Researcher: The target is S-adenosylmethionine decarboxylase proenzyme from Actinomycetes, possibly just one domain of it.

Target sequence: MGESRHGNMIAEEIRSLLVEVTGRDELRDIPFDVPLLHEPVALDSISGVRLLRAVHDRYGVDVAAEDLNLDSLASVDALAAFIAERTDQVDGEFARLRKLEAYTPKKLYLVDATYGDSPVLGDAAALESVARSAVEAAGGHVLKDSHVVFPNGAITLVLILAESHLSLHTWPEENLVAIDLFSCGAIEGRIVIDRLTESFGLGEVPVREIDRG

Starting minibinder: SRGMAKAIAGHFIFDVEMKGMTIEEAEQHLRELIEEILKDMRPREAAAMAEIFAEEMTAELDKDEELSPEMKEAMKRVLAEELRRARERARAQ

The two are predicted to dock like this:
Amino acid sequence: MGESRHGNMIAEEIRSLLVEVTGRDELRDIPFDVPLLHEPVALDSISGVRLLRAVHDRYGVDVAAEDLNLDSLASVDALAAFIAERTDQVDGEFARLRKLEAYTPKKLYLVDATYGDSPVLGDAAALESVARSAVEAAGGHVLKDSHVVFPNGAITLVLILAESHLSLHTWPEENLVAIDLFSCGAIEGRIVIDRLTESFGLGEVPVREIDRG
Amino acid sequence: SRGMAKAIAGHFIFDVEMKGMTIEEAEQHLRELIEEILKDMRPREAAAMAEIFAEEMTAELDKDEELSPEMKEAMKRVLAEELRRARERARAQ
């Protein structure tokens, strides 16, 4: 998954600000990860002040007040991530994950299992709490959740994660649960799955892992 | 703000070191930097910011291991001169 729409827009705007404060038209198309303080960009301290002022004027973000080590001026990406974290929670979480250099394989984890008497799988609130806890235990971040309870007691639950998504559906008439975890970030998906299957009382069940991308 | 002053001071020292500025070049660039920092401030605000920047720049100069003692002394003289000027302008208000 690439950078967020908010963070990418900010990064493009930062390049425009760089051109404005330096007068160097060649900066308009520099890669987002190019070092700003070293050659060939070599942003000088006066231009740095002008850039930070322009950022404050445009986004209401005082970079220097919160980043005393100049890490945010390392690159367009670094500055954009800093700004994104302070203007939208969704984009802020994505920017943090990008800093971790999460060049991990994208994986889909699948569980299809029959369950016995499982109170959690019949209770939407308990199910949501257990699923959220499992994601958080693996270091994941739940951005949004939603569920539907059907007339027969079936539950569909979806968690949108900073790292991707988790979905779960039950068929109480068949005592069947299906779990789909797509992970494209820094979490170890098997930890999430193991906690879920334990909480559901499933014991050891087959887990299919499919490489994506 | 004090965080901004610290960040700007660090960047200035890096700039002087990377470009191998002479003392005269660094003095001129520091004066221009201070002018930019204080631009569009009311005199009392400018004096307060000049004091904060002088404090943070001095702290960063004292931590630096690359600049010569002569360069550091020259920078401290510029800071003192510019702080004095900012305070005089604030008193004239």

Modeller: Nothing here comes from an assay; the structures and all effects on binding are a model's predictions.

Researcher: In the binder's first helix, M4 rests on target A64, while D15 lies against target D44 and hydrogen-bonds to the backbone of S45. Does M4Y/D15N strengthen the binder's hold?

Modeller: Yes, predicted binding strengthens, and both edits are carried forward. Y4 packs against target L52 and V63, with a backbone-to-backbone hydrogen bond to V63, while N15 keeps the aspartate's contacts. The ring may suit that hydrophobic patch, and a neutral amide may ease repulsion from target D44, but this variant cannot separate the two.

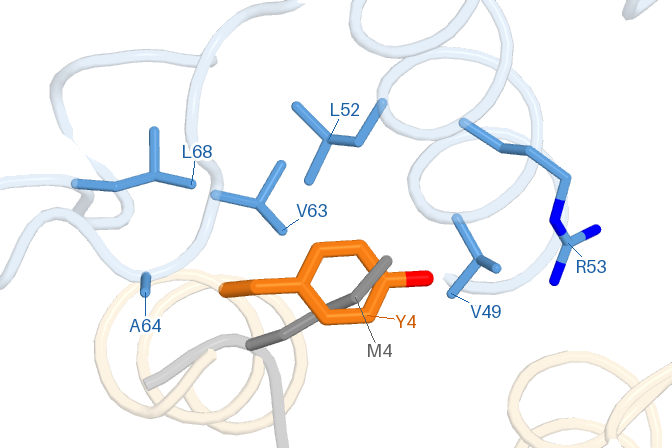
Binder edit M4Y near target L52, V63 and A64, with the old side chain gray, the new one orange and target residues blue. Each close-up shows one of several predicted models, with close polar atoms joined by dashes; the text goes by what most predictions agree on, which may be fewer bonds.

Researcher: Binder Y4 now touches target L52 and V63. Is Y4T an improvement over the best design so far?

Modeller: No, it's a predicted step backward. T4 hydrogen-bonds to target D62 and touches A64, but gives up L52 and V63, and binder A7 loses target L68. Threonine is probably too short to reach the hydrophobic patch.

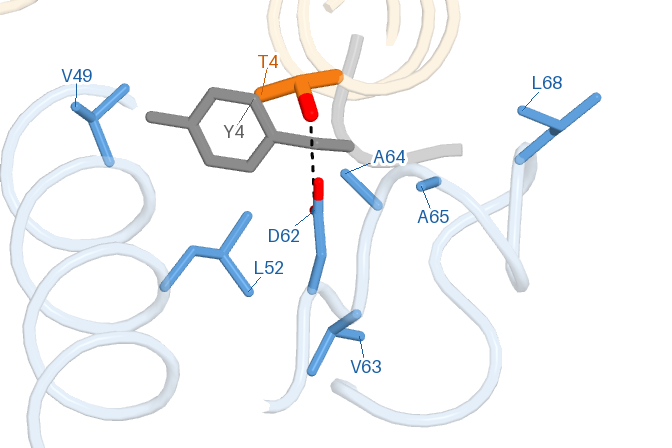
Binder edit Y4T, with target L52, D62, V63 and A64.

Researcher: Binder G3 only grazes target V63 through E66 and L68, and binder E35 has no lasting contact. Where does G3P/E35D land relative to the best design so far?

Modeller: Below it, as computed. P3 remains marginal and D35 makes no steady contact. Binder Y4 loses target L52, binder A7 trades target L68 and N69 for L70, and binder K39 nears the like-charged target R53. Proline's rigid backbone may shift the first helix, though aspartate could also unsettle the second.

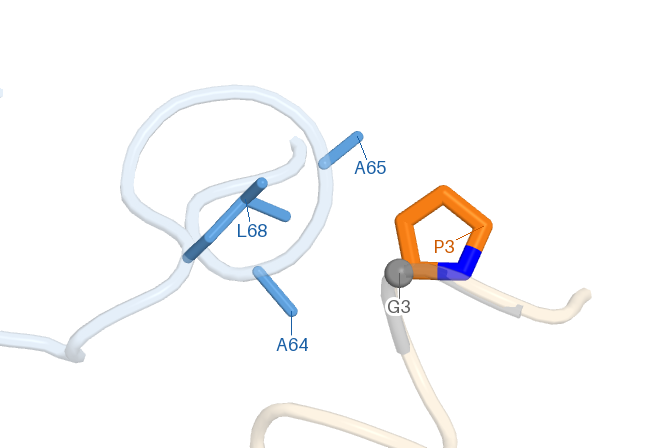
Binder edit G3P near target A64, A65 and L68, with the old binder laid onto the new pose.

Researcher: Binder S1 brushes target A64, Y4 sits on target L52 and V63, and N15 meets target D44 and S45. Does S1Y/Y4V/N15D strengthen binding?

Modeller: No, modelled binding gets weaker. Y1 hardly reaches the target, V4 touches target A64 and L68 instead, and D15 adds packing and a hydrogen bond with target S45. Losing the ring at position 4 and restoring a negative charge beside target D44 are both plausible costs.

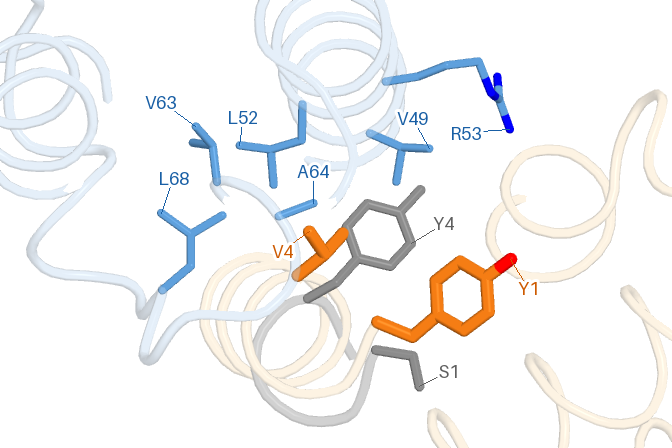
Binder edits Y4V and S1Y, with target L52, V63, A64 and L68.

Researcher: Binder F14 leans on target L37 and H38, and L33, in the binder's second helix, on target S45 and I46. Does F14E/L33I improve on the best design so far?

Modeller: No, the prediction is a large step backward. E14 scarcely touches the ring's former partners. I33 adds target V49, but binder H11 loses target L70 and binder E36 loses target I46. Glutamate is probably a poor cover for target L37, although isoleucine may share the blame.

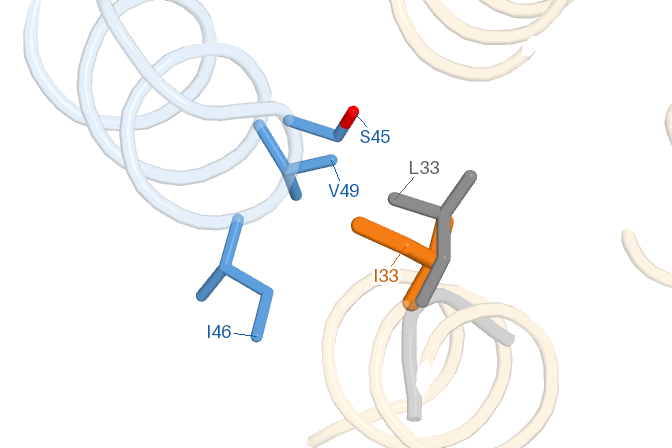
Binder edit L33I beside target S45, I46 and V49.

Researcher: Binder E36 packs against target I46, V49 and R50 and forms salt bridges with R50 and R53. Binder K39 skims target R53, and F14 covers target L37 and H38. Where does F14L/E36F/K39R land?

Modeller: Far below the best design so far, in the prediction. The binder cannot be placed reliably, so there are no new contacts to read. Removing the acid that pairs with the target's arginines is one possible cause, and losing the F14 ring is another.

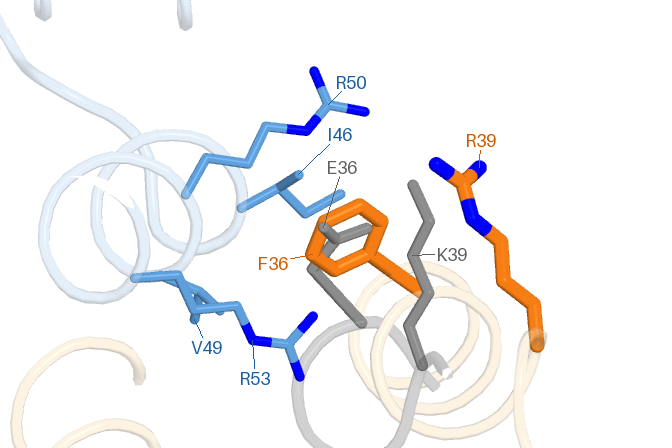
Binder edits E36F and K39R, with target I46, V49, R50 and R53.

Researcher: In the binder's first helix, H11 touches target L37, L43, D44, S45 and L70, and hydrogen-bonds to the L43 backbone. Does H11W tighten the hold?

Modeller: Yes, it is predicted to strengthen binding, and it is kept. W11 preserves all of that and also reaches target G48 and L73, while binder S1 gains contacts with target A64, A65 and E66. The larger indole likely fills this leucine-rich site more fully while still offering an NH to the target backbone.

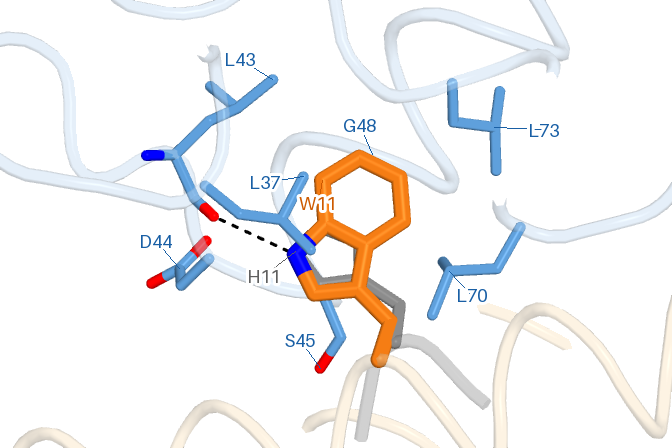
Binder edit H11W among target L37, L43, G48, L70 and L73.

Researcher: E45, in the binder's third helix, has no steady partner on the target. Is E45R an improvement?

Modeller: No, it's computed to be on par and is not adopted. R45 makes no lasting contact either, which probably explains why reversing the charge matters so little here.

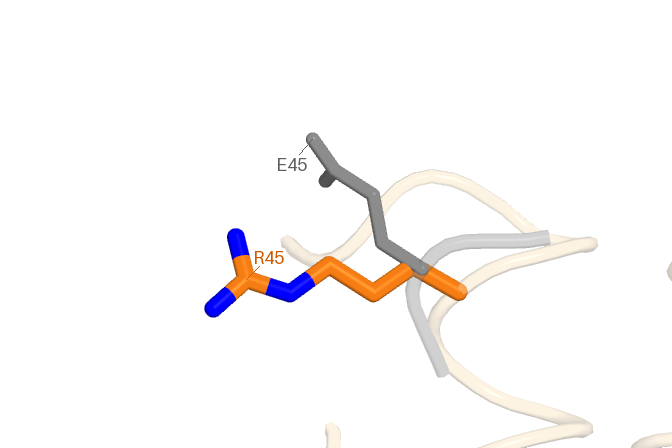
Binder edit E45R, with no target residue close enough to draw.

Researcher: Binder L33 rests against target S45 and I46. Where does L33F land relative to the best design so far?

Modeller: Below it, by prediction. F33 adds target V49 and binder K19 forms a salt bridge with target D44, but binder S1 loses its contacts with target A64 and A65. The bulkier ring may nudge the binder out of position, so a new contact need not mean a better fit.

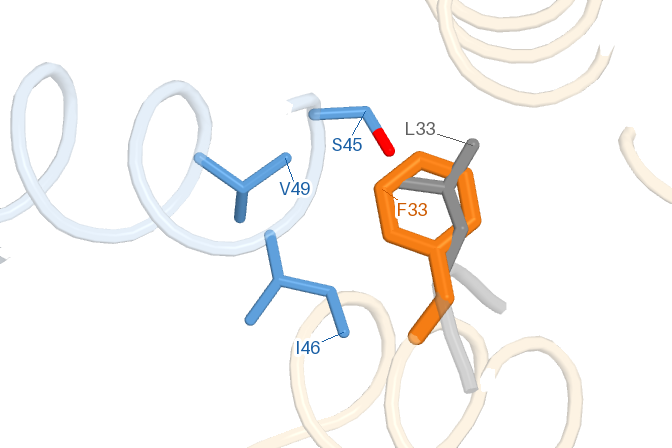
Binder edit L33F beside target S45, I46 and V49.

Researcher: One helical turn from that leucine on target S45 and I46, binder I37 touches target V49. Does L33V/I37V strengthen binding?

Modeller: No, predicted binding gets much weaker. V37 still meets target V49, but V33 only skims the surface. Binder I8 gains target L52, while binder S1 again loses target A64 and A65. Shortening both side chains probably leaves the second helix loosely seated.

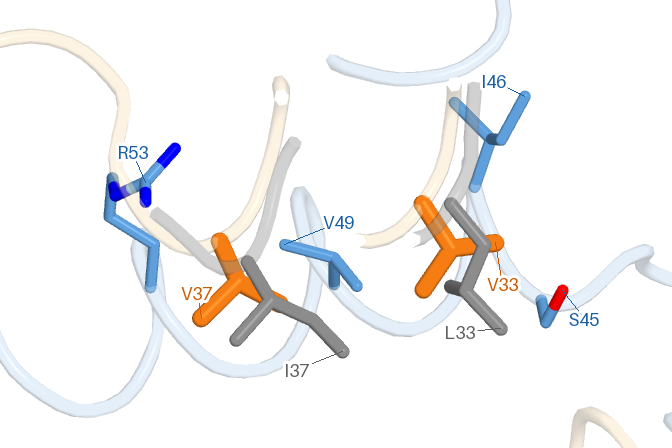
Binder edits L33V and I37V, with target S45, I46, V49 and R53.

Researcher: Binder H29 lies on target D44 and I46 and hydrogen-bonds to S45. Binder E32 grazes target I46, and E36 pairs with target R50 and R53. Is H29M/E32Y/E36Q an improvement?

Modeller: No, it's a large predicted step backward, with no trustworthy bound arrangement. Glutamine resembles glutamate in shape but cannot form salt bridges, which may matter, though the other edits could contribute too.

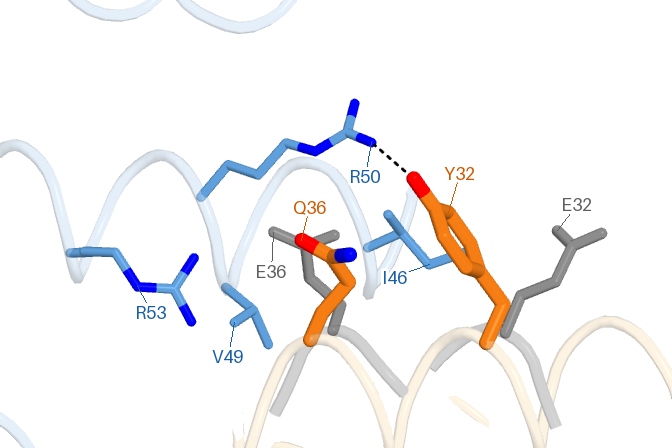
Binder edits E36Q and E32Y, with target I46, R50 and R53.

Researcher: Binder W11 fills the target's leucine-rich site, F14 covers target L37 and H38, and L33 meets target S45 and I46. Where does W11F/F14A/L33S land?

Modeller: Far below the best design so far, as modelled, and the binder's placement is uncertain. Every edit shrinks a hydrophobic side chain, and phenylalanine lacks the indole NH, so the combined loss is probably too great.

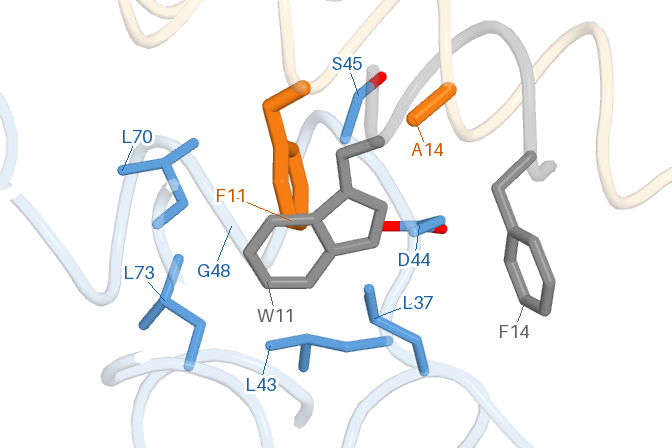
Binder edits W11F and F14A, with target L37, L43, L70 and L73.

Researcher: Binder G10 barely reaches target L70, H29 contacts target D44, S45 and I46, and binder E45 has no stable partner. Does G10Q/H29F/E45R strengthen the hold?

Modeller: Yes, computed binding strengthens, and all three edits carry forward. Q10 still only brushes target L70. F29 packs against target D44 and I46 without histidine's hydrogen bond, and R45 now forms a salt bridge with target D62. A more hydrophobic ring on I46 and the new charge pair may both help. Since E45R alone was on par, any benefit from it seems to depend on the accompanying edits.

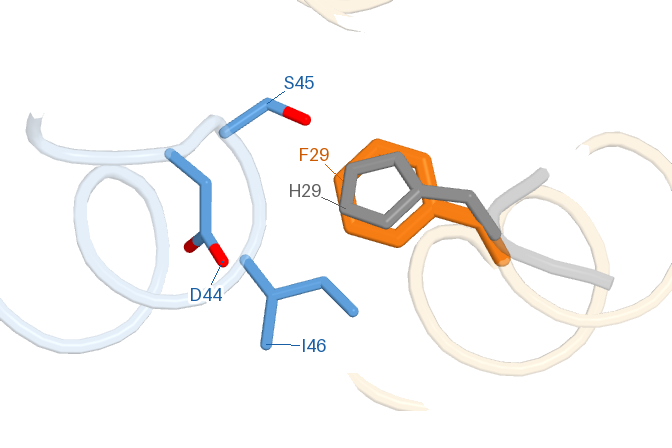
Binder edit H29F beside target D44, S45 and I46.

Researcher: Binder Y4 now covers target L52, V63 and A64, and F29 covers target D44 and I46. Is Y4R/F29H an improvement over the best design so far?

Modeller: No, it's predicted to be a large step backward. R4 keeps only target A64, H29 makes just glancing contact, and binder R45 loses its bridge to target D62. Arginine probably suits the hydrophobic patch poorly, though its effect is mixed with the return to histidine.

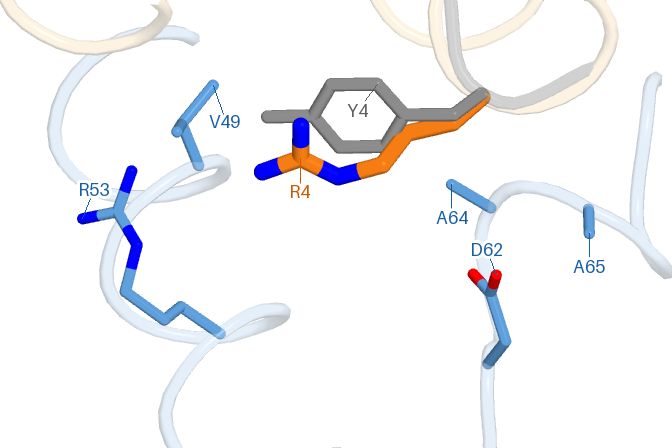
Binder edit Y4R near target R53, D62 and A64, with the old binder laid onto the new pose.

Researcher: Binder A7 sits against target N69, and Q10 grazes target L70. Where does A7Q/Q10N land?

Modeller: Below the best design so far, in the model. Q7 still touches target N69, and N10 has no steady contact. Binder F14 loses target L37 and H38, and binder R45 loses target D62. A longer side chain at position 7 may tilt the helix away, but neither edit appears alone.

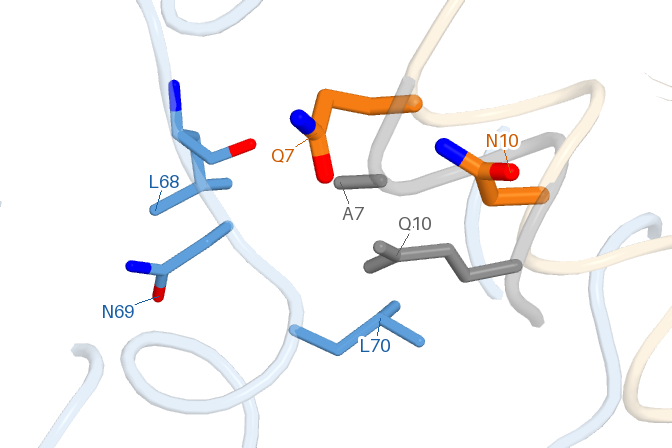
Binder edits A7Q and Q10N, with target L68, N69 and L70.

Researcher: Binder L33 touches target S45 and I46, while E36 lies across target I46 and V49 and pairs with R50 and R53. Does L33F/E36A strengthen binding?

Modeller: No, binding is expected to get much weaker. F33 again adds target V49, but A36 retains only a backbone hydrogen bond to target R53, and binder F29 loses target D44. L33F alone cost less in an earlier design, which suggests that losing the glutamate's packing and salt bridges adds to the damage.

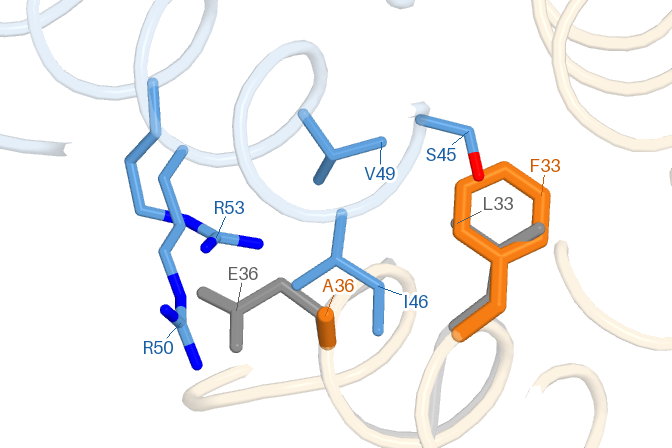
Binder edits E36A and L33F, with target I46, V49, R50 and R53.

Researcher: Binder Y4 rests on target L52, V63 and A64, W11 occupies the leucine-rich site, and F12 just brushes target S45. Is Y4R/W11L/F12L an improvement?

Modeller: No, it's a large step backward in the prediction, which finds no dependable placement. The likeliest reason is the joint loss of the rings at binder positions 4 and 11, though F12 might also support the binder's own fold.

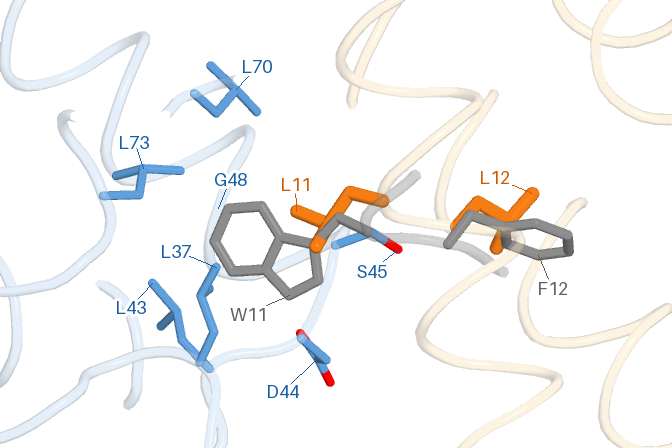
Binder edits W11L and F12L, with target L37, L43, S45, L70 and L73.

Researcher: Which design is best overall?

Modeller: The one carrying M4Y/G10Q/H11W/D15N/H29F/E45R. It is predicted to bind far better than the start, with a confidently modelled interface.

Final sequence: SRGYAKAIAQWFIFNVEMKGMTIEEAEQFLRELIEEILKDMRPRRAAAMAEIFAEEMTAELDKDEELSPEMKEAMKRVLAEELRRARERARAQ

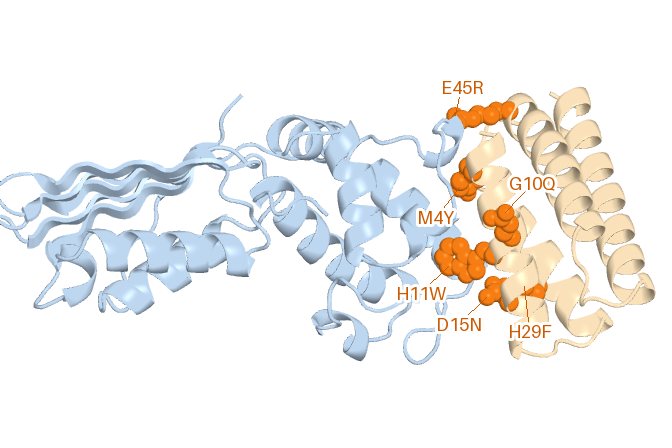
The whole final complex, with the target pale blue, the binder pale orange and side chains that differ from the start as orange spheres.

Researcher: What does this target want from a binder?

Modeller: The predictions favor large aromatics on the binder's first helix: tyrosine at 4 against target L52 and V63, and tryptophan at 11 among target L37, L43, L70 and L73, hydrogen-bonded to the L43 backbone. On the second helix, they favor leucine at 33 against target S45 and I46. Single edits support each of these choices.

The other preferences come from combined edits and are less certain. They are phenylalanine at 14 over target L37 and H38, neutral asparagine at 15 beside target D44, phenylalanine at 29 on target I46, and glutamate at 36 facing target R50 and R53. Arginine at 45 can pair with target D62, though it brings no predicted gain alone.

The predictions argue against small or charged residues at binder position 4, shrinking the rings at 11 and 14, bulkier, smaller or beta-branched replacements at 33, and removing the negative charge at 36.